The target is an EthD domain-containing protein: MAEQKRRGLLHVQMDIAPEHEDELNTWYWQEHLPERLAVPGFLSGRRFEIVDGGPPKYLAIYDLEDVSVLDSPEYQRLINPPDPRTKEIGRMLNTNIRRVYVEIPRLEA

The starting nanobody, numbered sequentially along its chain: QVQLVESGGGLVQAGGSLRLSCAASRSDPNIRINGWYRQAPGKQRELVADIKILGRLNYADSVKGRFTIARDNAKNTAYLQMNSLKPEDTAVYYCNALNLIVDAWGLWGQGTQVTVSS

Structure prediction before any mutation:
Amino acid sequence: MAEQKRRGLLHVQMDIAPEHEDELNTWYWQEHLPERLAVPGFLSGRRFEIVDGGPPKYLAIYDLEDVSVLDSPEYQRLINPPDPRTKEIGRMLNTNIRRVYVEIPRLEA
Amino acid sequence: QVQLVESGGGLVQAGGSLRLSCAASRSDPNIRINGWYRQAPGKQRELVADIKILGRLNYADSVKGRFTIARDNAKNTAYLQMNSLKPEDTAVYYCNALNLIVDAWGLWGQGTQVTVSS
């Protein structure tokens, strides 16, 4: 049976102390999200703030052409090594939940 | 804070075998060890083997059929079994991991020397 190419999803939740939220949000919009969206195969990226269900407060969702985008040289160059701002932000996080998913194909006739 | 520790290197005769290990300095569910690289004197660091996002094992052409990578997620440890070693395999071997904080970023070990005598 041939393996089908499936859309991917990168799901990241995080919390940070209130005094660092402005720094997190500024960095995310100005640097982090644009860098990720420039990687071929990052199709979209959106950020959300929780309204119900408890922490973590922030969610980022990226649609990927497929999960192998995360193996790509372009993505690997951004993360290995990461820039100092990314490491600094990471040290401030109270919570970080990262998940990678593949879409479950719809059953068709 | 979290450090990767390689072990299992040493001196071996051509045709011999070595098994390298890489472990995180403490248990951390955010650390995922993904691969092995090597660097010979005067050369650039090159990929030896890694484990791709969907679990596929990937090897440099020069080591295919001789080296096997494995990962034990429960122990947060990775292994490189090196068989049929050749003098050209002489290098410092480094393991690489991802810290899955924020999005992700790479971590490197300090390296372990492998020397293959003819």

All structures and binding changes here are predictions, not measurements.

The first variant is p.Ile53Trp/p.Asn96Glu. In the binder's CDR2, Ile53 rests against target Val67 and Asp71 and makes a backbone hydrogen bond to the latter, while binder Asn96 in CDR3 only grazes target Asn80. Bearing these substitutions, the binder is predicted to bind far less strongly. No reliable pose emerges, so contacts cannot tell us which change is responsible, and the starting design stays.

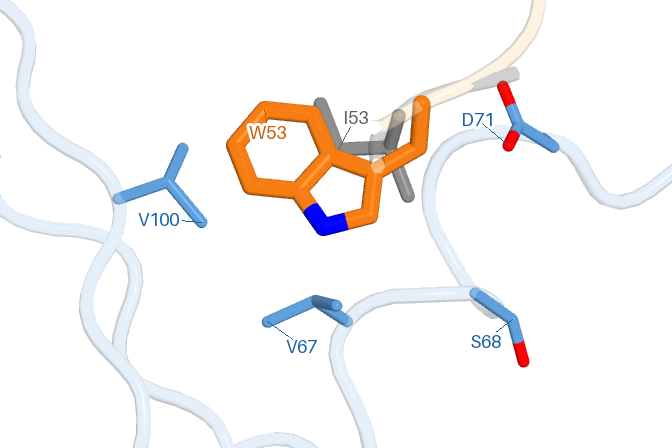
The p.Ile53Trp site, with the old side chain gray, the new one orange, and target Val67, Ser68, Asp71 and Val100 blue. Throughout, dashed lines are the polar contacts of just the one model drawn; the text follows the consensus of the predictions, so the two can differ.

Next is p.Gly106Val in CDR3, where the glycine shares a backbone-to-backbone hydrogen bond with target Ile79. Predicted affinity turns out higher. Valine keeps that bond and adds packing against target Ile79 and Asn80, which probably outweighs binder Trp105 losing touch with target Gly90. This change is carried forward.

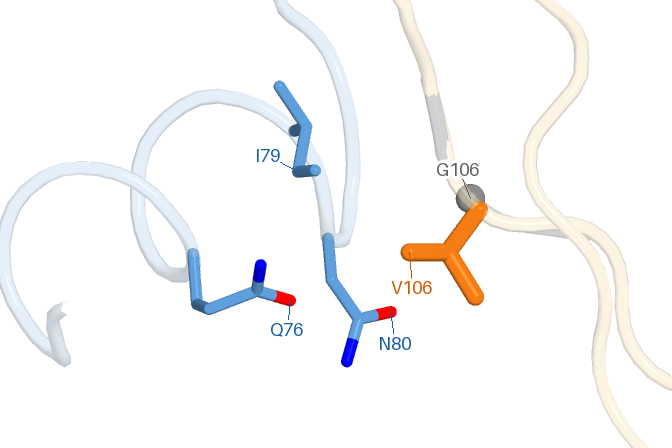
The p.Gly106Val site with target Gln76, Ile79 and Asn80.

With p.Ile101Thr/p.Trp105Leu, the isoleucine being replaced touches target Gly90 and Asn96, and the tryptophan lies across target Pro82, Thr86 and Lys87. This binder is expected to stick much worse than the best design so far. It cannot be placed with confidence. Both changes remove nonpolar surface, a plausible cause, but their effects are not separable.

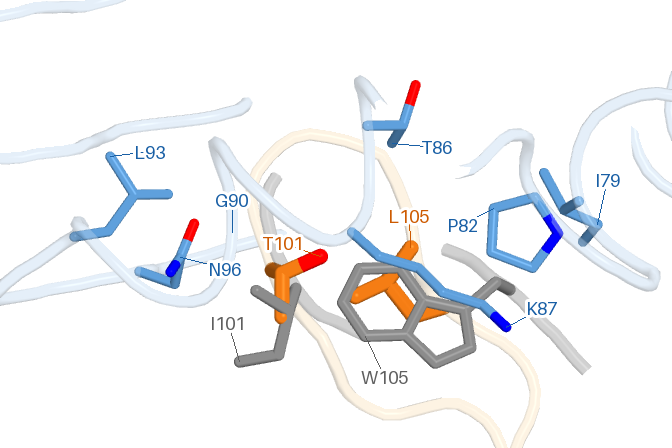
The p.Ile101Thr/p.Trp105Leu sites with target Pro82, Thr86, Lys87, Gly90 and Asn96.

Now take p.Leu98Met/p.Asp103His. Binder Leu98 just brushes target Ile79, whereas Asp103 forms salt bridges with target Arg36 and Arg98, a hydrogen bond and packing with Tyr75, and a backbone hydrogen bond to Arg98. With these substitutions, modelled binding is far weaker. Met98 settles against target Ile79, but His103 trades the polar network for packing against target Trp27, His32 and Thr86. Losing a negative charge beside two arginines is the likeliest explanation, though it is not tested alone.

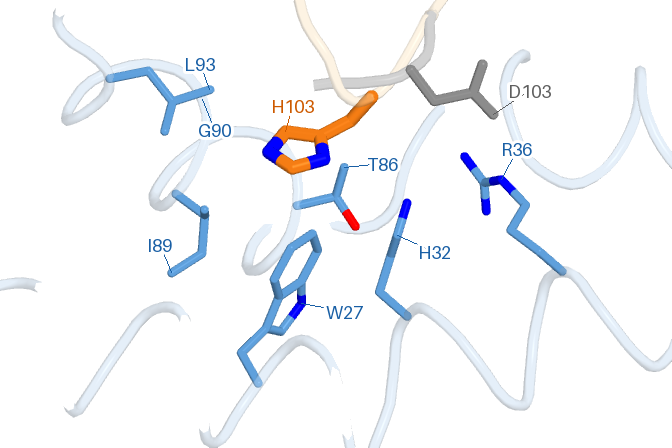
The p.Asp103His site with target Trp27, His32, Arg36 and Thr86.

In p.Val102Trp/p.Ala104Asp, the original valine sits among target Trp27, His32, Thr86 and Ile89, its backbone hydrogen-bonded to target Asn96. The alanine skims target Arg36, Tyr75, Ile79 and Arg98. Computed affinity turns out much lower, with no dependable pose. Tryptophan may overfill the valine's pocket, or aspartate may be costly to bury.

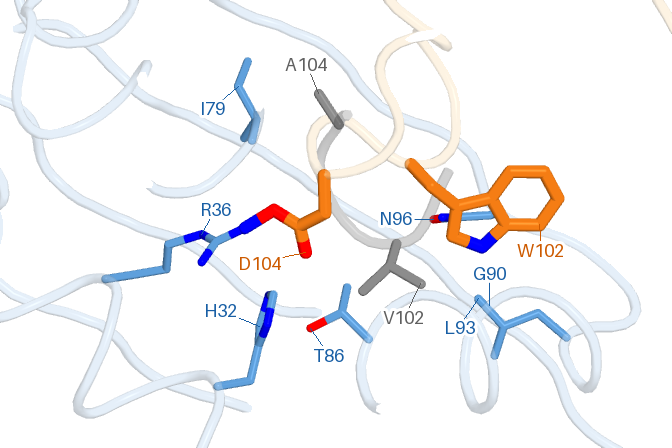
The p.Val102Trp/p.Ala104Asp sites with target His32, Arg36, Ile79, Thr86 and Asn96.

The variant p.Val102Leu/p.Ala104Ile replaces the same enclosed valine and lightly touching alanine. The binder is predicted to stick far worse than the best design so far. Leu102 keeps the backbone bond and touches target Trp27, Ile89 and Leu93, but no longer His32 or Thr86. Ile104 lies against target Tyr75, Ile79 and Arg98. Despite the new contacts, the extra bulk at one or both positions may seat the loop less well.

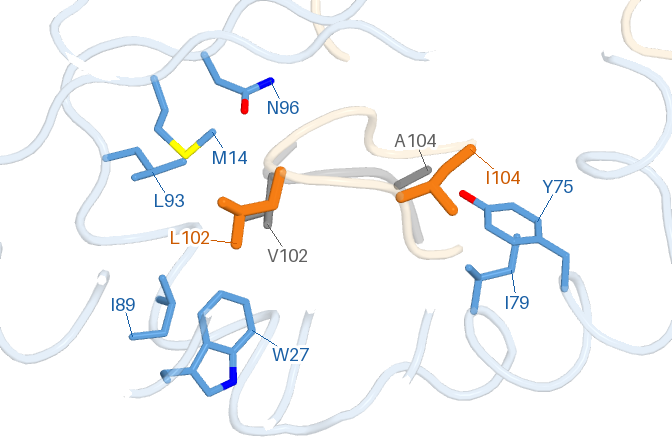
The p.Val102Leu/p.Ala104Ile sites with target Trp27, Tyr75, Ile79, Ile89 and Leu93.

The change p.Ile101Lys puts a charge where isoleucine touches target Gly90 and Asn96. Bearing it, the binder is expected to bind less strongly. Lysine keeps both contacts, and binder Trp105 regains target Gly90, so the contacts don't explain the loss. A flexible, charged side chain may pay more to become ordered and shed water.

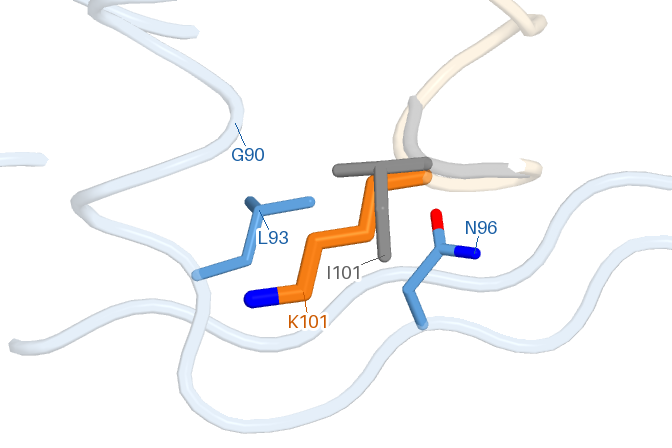
The p.Ile101Lys site with target Gly90, Leu93 and Asn96.

Back in CDR2, p.Ile53His replaces the isoleucine lying against target Val67 and Asp71. Predicted affinity comes out far lower. Histidine touches target Leu70 and Asp71, keeps the backbone bond and adds a hydrogen bond to Asp71, but leaves Val67. The polar gain apparently does not repay the lost hydrophobic fit.

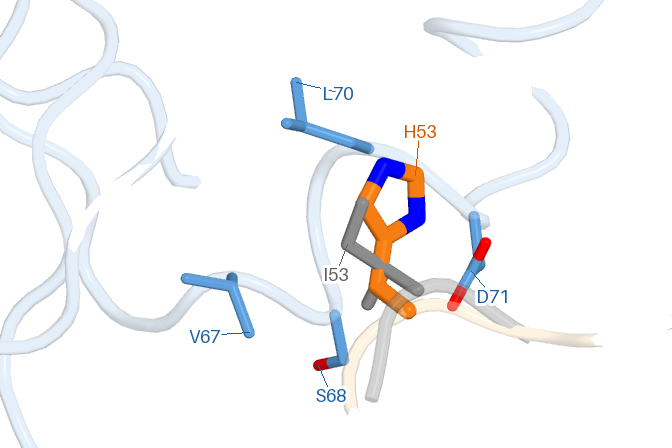
The p.Ile53His site with target Val67, Ser68, Leu70 and Asp71.

With p.Ile101Val, the side chain against target Gly90 and Asn96 becomes one carbon smaller. The binder is modelled to stick about as well as the best design so far. Valine retains only the Gly90 contact, while binder Trp108 gains packing against target Asn80, perhaps an even trade. The change is not kept.

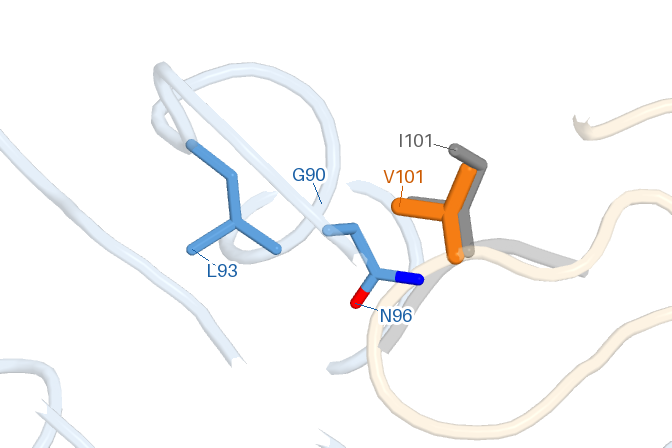
The p.Ile101Val site with target Gly90, Leu93 and Asn96.

Next comes p.Leu100Met/p.Ala104Gly. Binder Leu100 leans on target Arg98 and hydrogen-bonds through its backbone to target Asn96, while Ala104 grazes target Arg36, Tyr75, Ile79 and Arg98. Bearing this pair, the binder is predicted to bind more strongly. Met100 preserves leucine's contacts, and Gly104 still makes little contact. Nearby, binder Asp103 gains a hydrogen bond to target His32 and a backbone one to Tyr75, and binder Trp105 reaches target Ile79, although binder residues 101 to 103 each shed some packing. The loop seems to settle differently, but neither change can take sole credit. Both are carried forward.

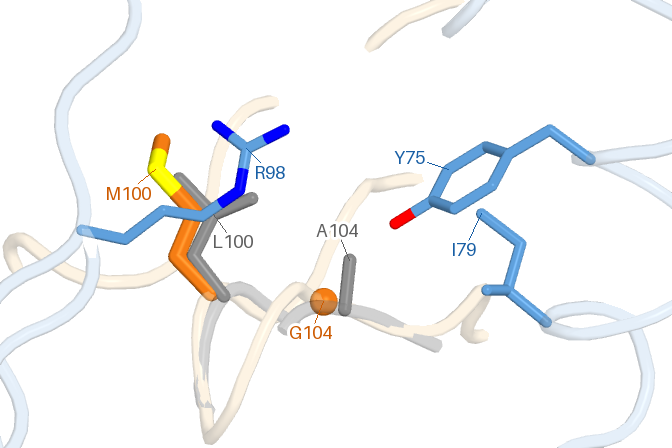
The p.Leu100Met/p.Ala104Gly sites with target Tyr75, Ile79 and Arg98.

On that background comes p.Val102Pro/p.Val106Glu. Binder Val102 now touches target Met14, His32 and Thr86 and keeps its backbone bond to Asn96. Binder Val106 rests on target Ile79 and Asn80, backbone-bonded to Ile79. Computed affinity turns out far lower, and the pose is uncertain. Proline lacks a backbone amide hydrogen and glutamate brings charge beside a nonpolar residue, so either could be at fault.

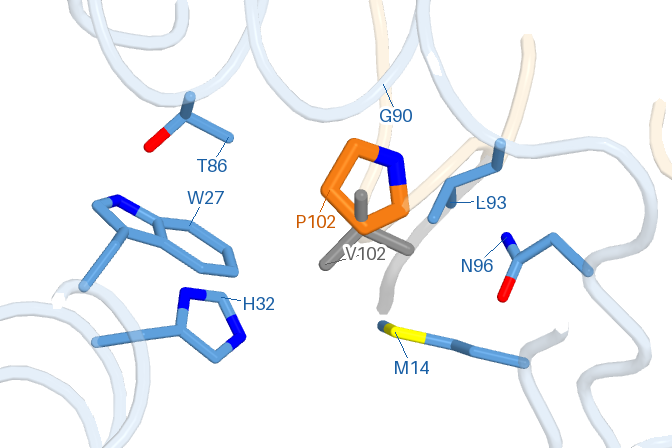
The p.Val102Pro site with target Met14, His32, Thr86 and Asn96.

The single change p.Val102His replaces that same valine among target Met14, His32 and Thr86. This binder is expected to stick much worse than the best design so far. Histidine keeps the backbone bond but lies against target Trp27, Ile89, Gly90 and Leu93, hydrogen-bonding to the Gly90 backbone. The pocket probably suits a compact nonpolar group better than a larger, polar ring.

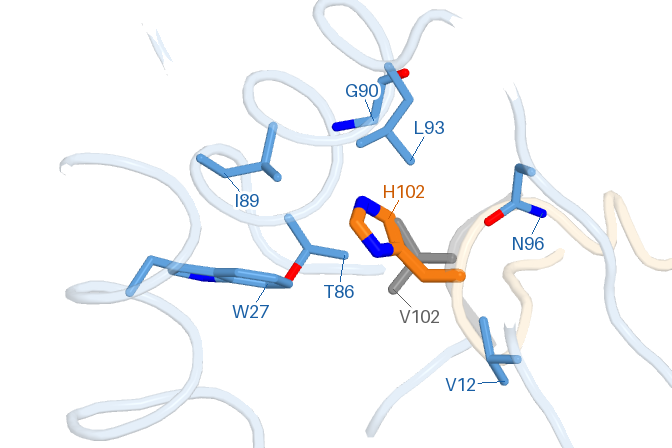
The p.Val102His site with target Trp27, Ile89, Gly90, Leu93 and Asn96.

Now p.Ile101Val returns, with Met100 and Gly104 in place and the isoleucine resting only on target Gly90. Bearing this substitution, the binder is predicted to bind more strongly, and the change is kept. Valine makes the same contact, so the contacts offer no explanation. Possibly the extra carbon is dispensable once it no longer reaches target Asn96. The same change can evidently fare differently when its neighbours differ.

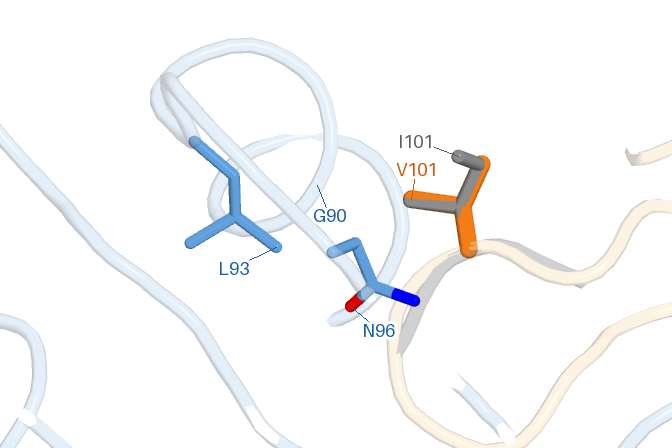
The p.Ile101Val site beside target Gly90, Leu93 and Asn96.

The variant p.Ile53Val shortens a residue that now touches target Val67, Leu70, Asp71 and Val100. Modelled affinity turns out essentially unchanged. Valine gives up Leu70 and Val100 but holds on to Val67, Asp71 and the backbone bond, suggesting these matter most here. Binder Ile53 stays.

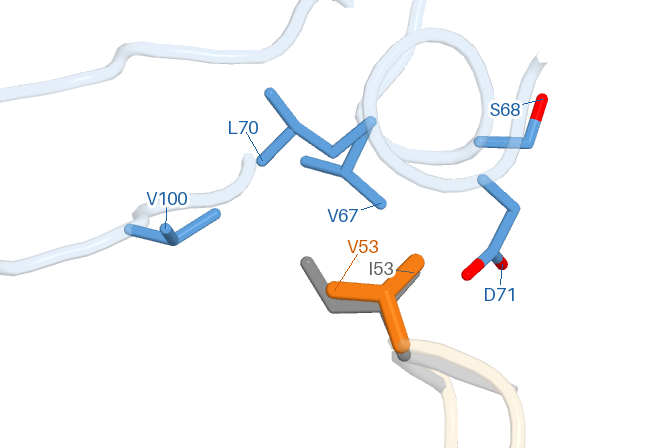
The p.Ile53Val site with target Val67, Leu70, Asp71 and Val100.

Next door, p.Leu54Phe replaces a leucine resting on target Val67. The binder is predicted to stick far worse than the best design so far. Phenylalanine keeps that contact and reaches target Val102, but binder Lys52 loses target Asp71 and binder Ile53 loses target Val100. The ring may be pushing its CDR2 neighbours out of place.

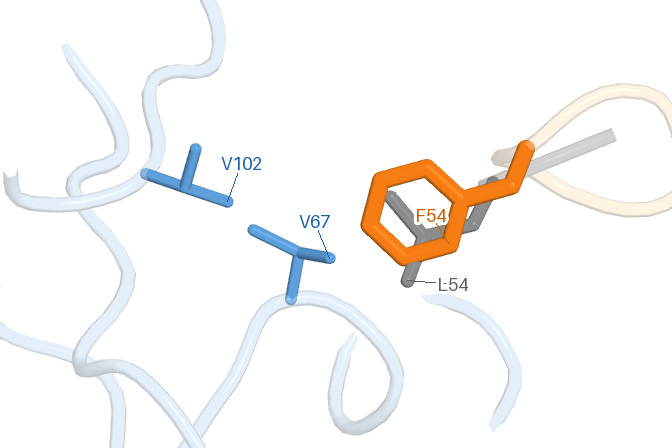
The p.Leu54Phe site with target Val67 and Val102.

In p.Val101Thr/p.Val106Glu, the first valine touches target Gly90, and the second sits against target Ile79 and Asn80. With these substitutions, computed binding is much weaker, and no trustworthy pose is found. Both make a nonpolar contact more polar, which may be the problem. Each also appears in an earlier unfavourable pair, but neither is tested alone.

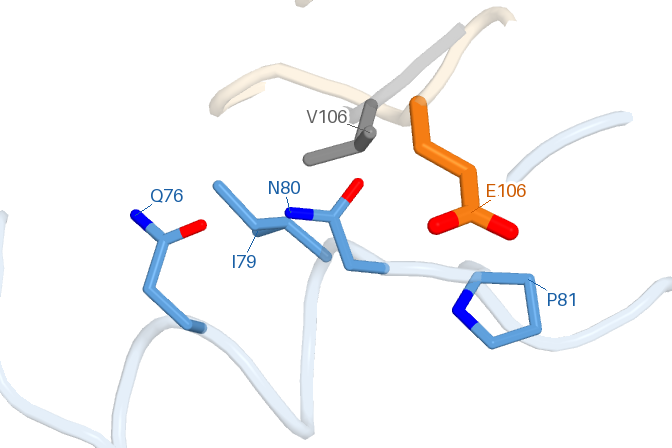
The p.Val106Glu site with target Gln76, Ile79, Asn80 and Pro81.

Consider p.Arg32Tyr/p.Met100Thr. Binder Arg32 in CDR1 sits near the like charge of target Arg98, while Met100 leans on that same target arginine and is backbone-bonded to target Asn96. Predicted affinity turns out lower. Tyr32 finds no lasting contact, Thr100 keeps methionine's partners, and binder Ile53 loses target Leu70 and Val100. Any relief from repulsion seems outweighed by looser packing, though either change could cause that.

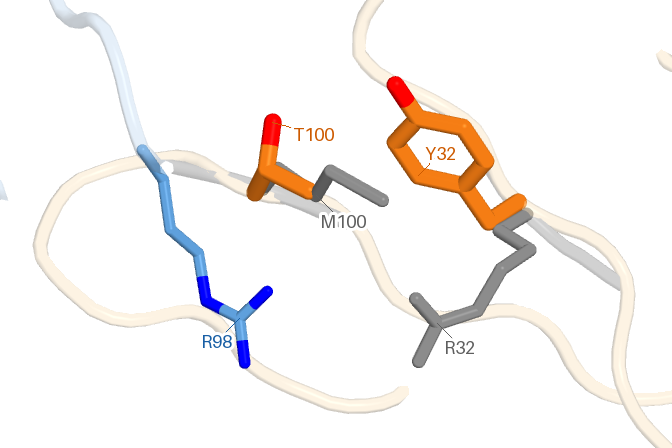
The p.Arg32Tyr/p.Met100Thr sites with target Arg98.

The change p.Leu98Gly removes a binder side chain that only brushes target Ile79 and Arg98. This binder is expected to stick much worse than the best design so far, and it has no reliable pose. Such light contacts don't account for the loss. Leucine may support the shape of CDR3, which glycine would loosen.

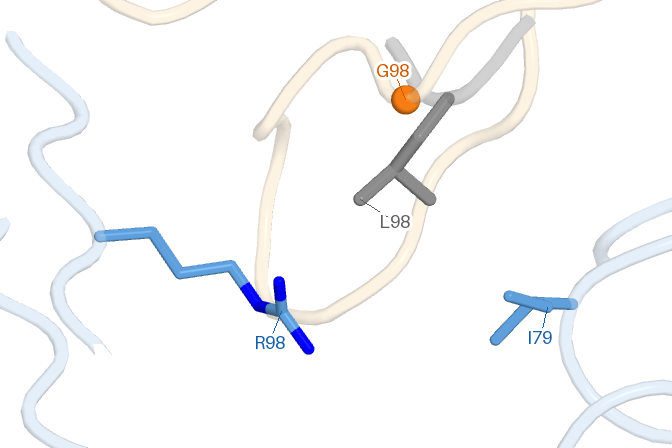
The p.Leu98Gly site with target Ile79 and Arg98.

The best design overall carries p.Leu100Met/p.Ile101Val/p.Ala104Gly/p.Gly106Val. It has a confidently modelled interface and is predicted to bind far more strongly than the starting nanobody.

Its sequence is: QVQLVESGGGLVQAGGSLRLSCAASRSDPNIRINGWYRQAPGKQRELVADIKILGRLNYADSVKGRFTIARDNAKNTAYLQMNSLKPEDTAVYYCNALNMVVDGWVLWGQGTQVTVSS

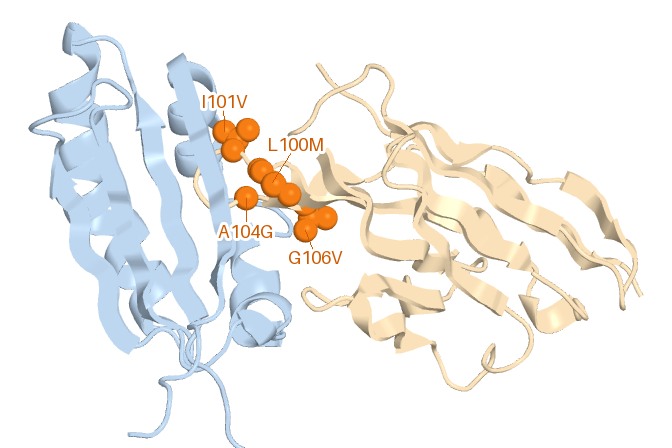
The whole final complex, with the target pale blue, the binder pale orange and side chains that differ from the start as orange spheres.

For this target, the predictions favor an interface carried mainly by CDR3. Backbone hydrogen bonds tie binder positions 100 and 102 to target Asn96, position 103 to target Tyr75 and Arg98, and position 106 to target Ile79. Binder Asp103 appears to be the polar anchor, pairing with target Arg36 and hydrogen-bonding to His32 and Tyr75. Binder Trp105 spreads a broad ring over target Ile79, Pro82, Thr86, Lys87 and Gly90, and framework Trp108 meets target Asn80.

Around these, the predictions favor compact nonpolar side chains, with valine at binder positions 101, 102 and 106. Methionine at 100 and glycine at 104 are supported as a pair, and Leu98 is worth keeping despite its slight contact. In CDR2, they favor isoleucine or valine at 53 and leucine at 54, covering the patch around target Val67.

They argue against histidine at binder positions 53 and 102, phenylalanine at 54, lysine at 101 and glycine at 98. More tentatively, since the evidence comes from paired changes, they disfavor replacing Asp103 or Trp105, adding bulk at 102 or 104, and putting threonine at 101, proline at 102 or glutamate at 106. An added contact seems to help only when the surrounding loop still fits.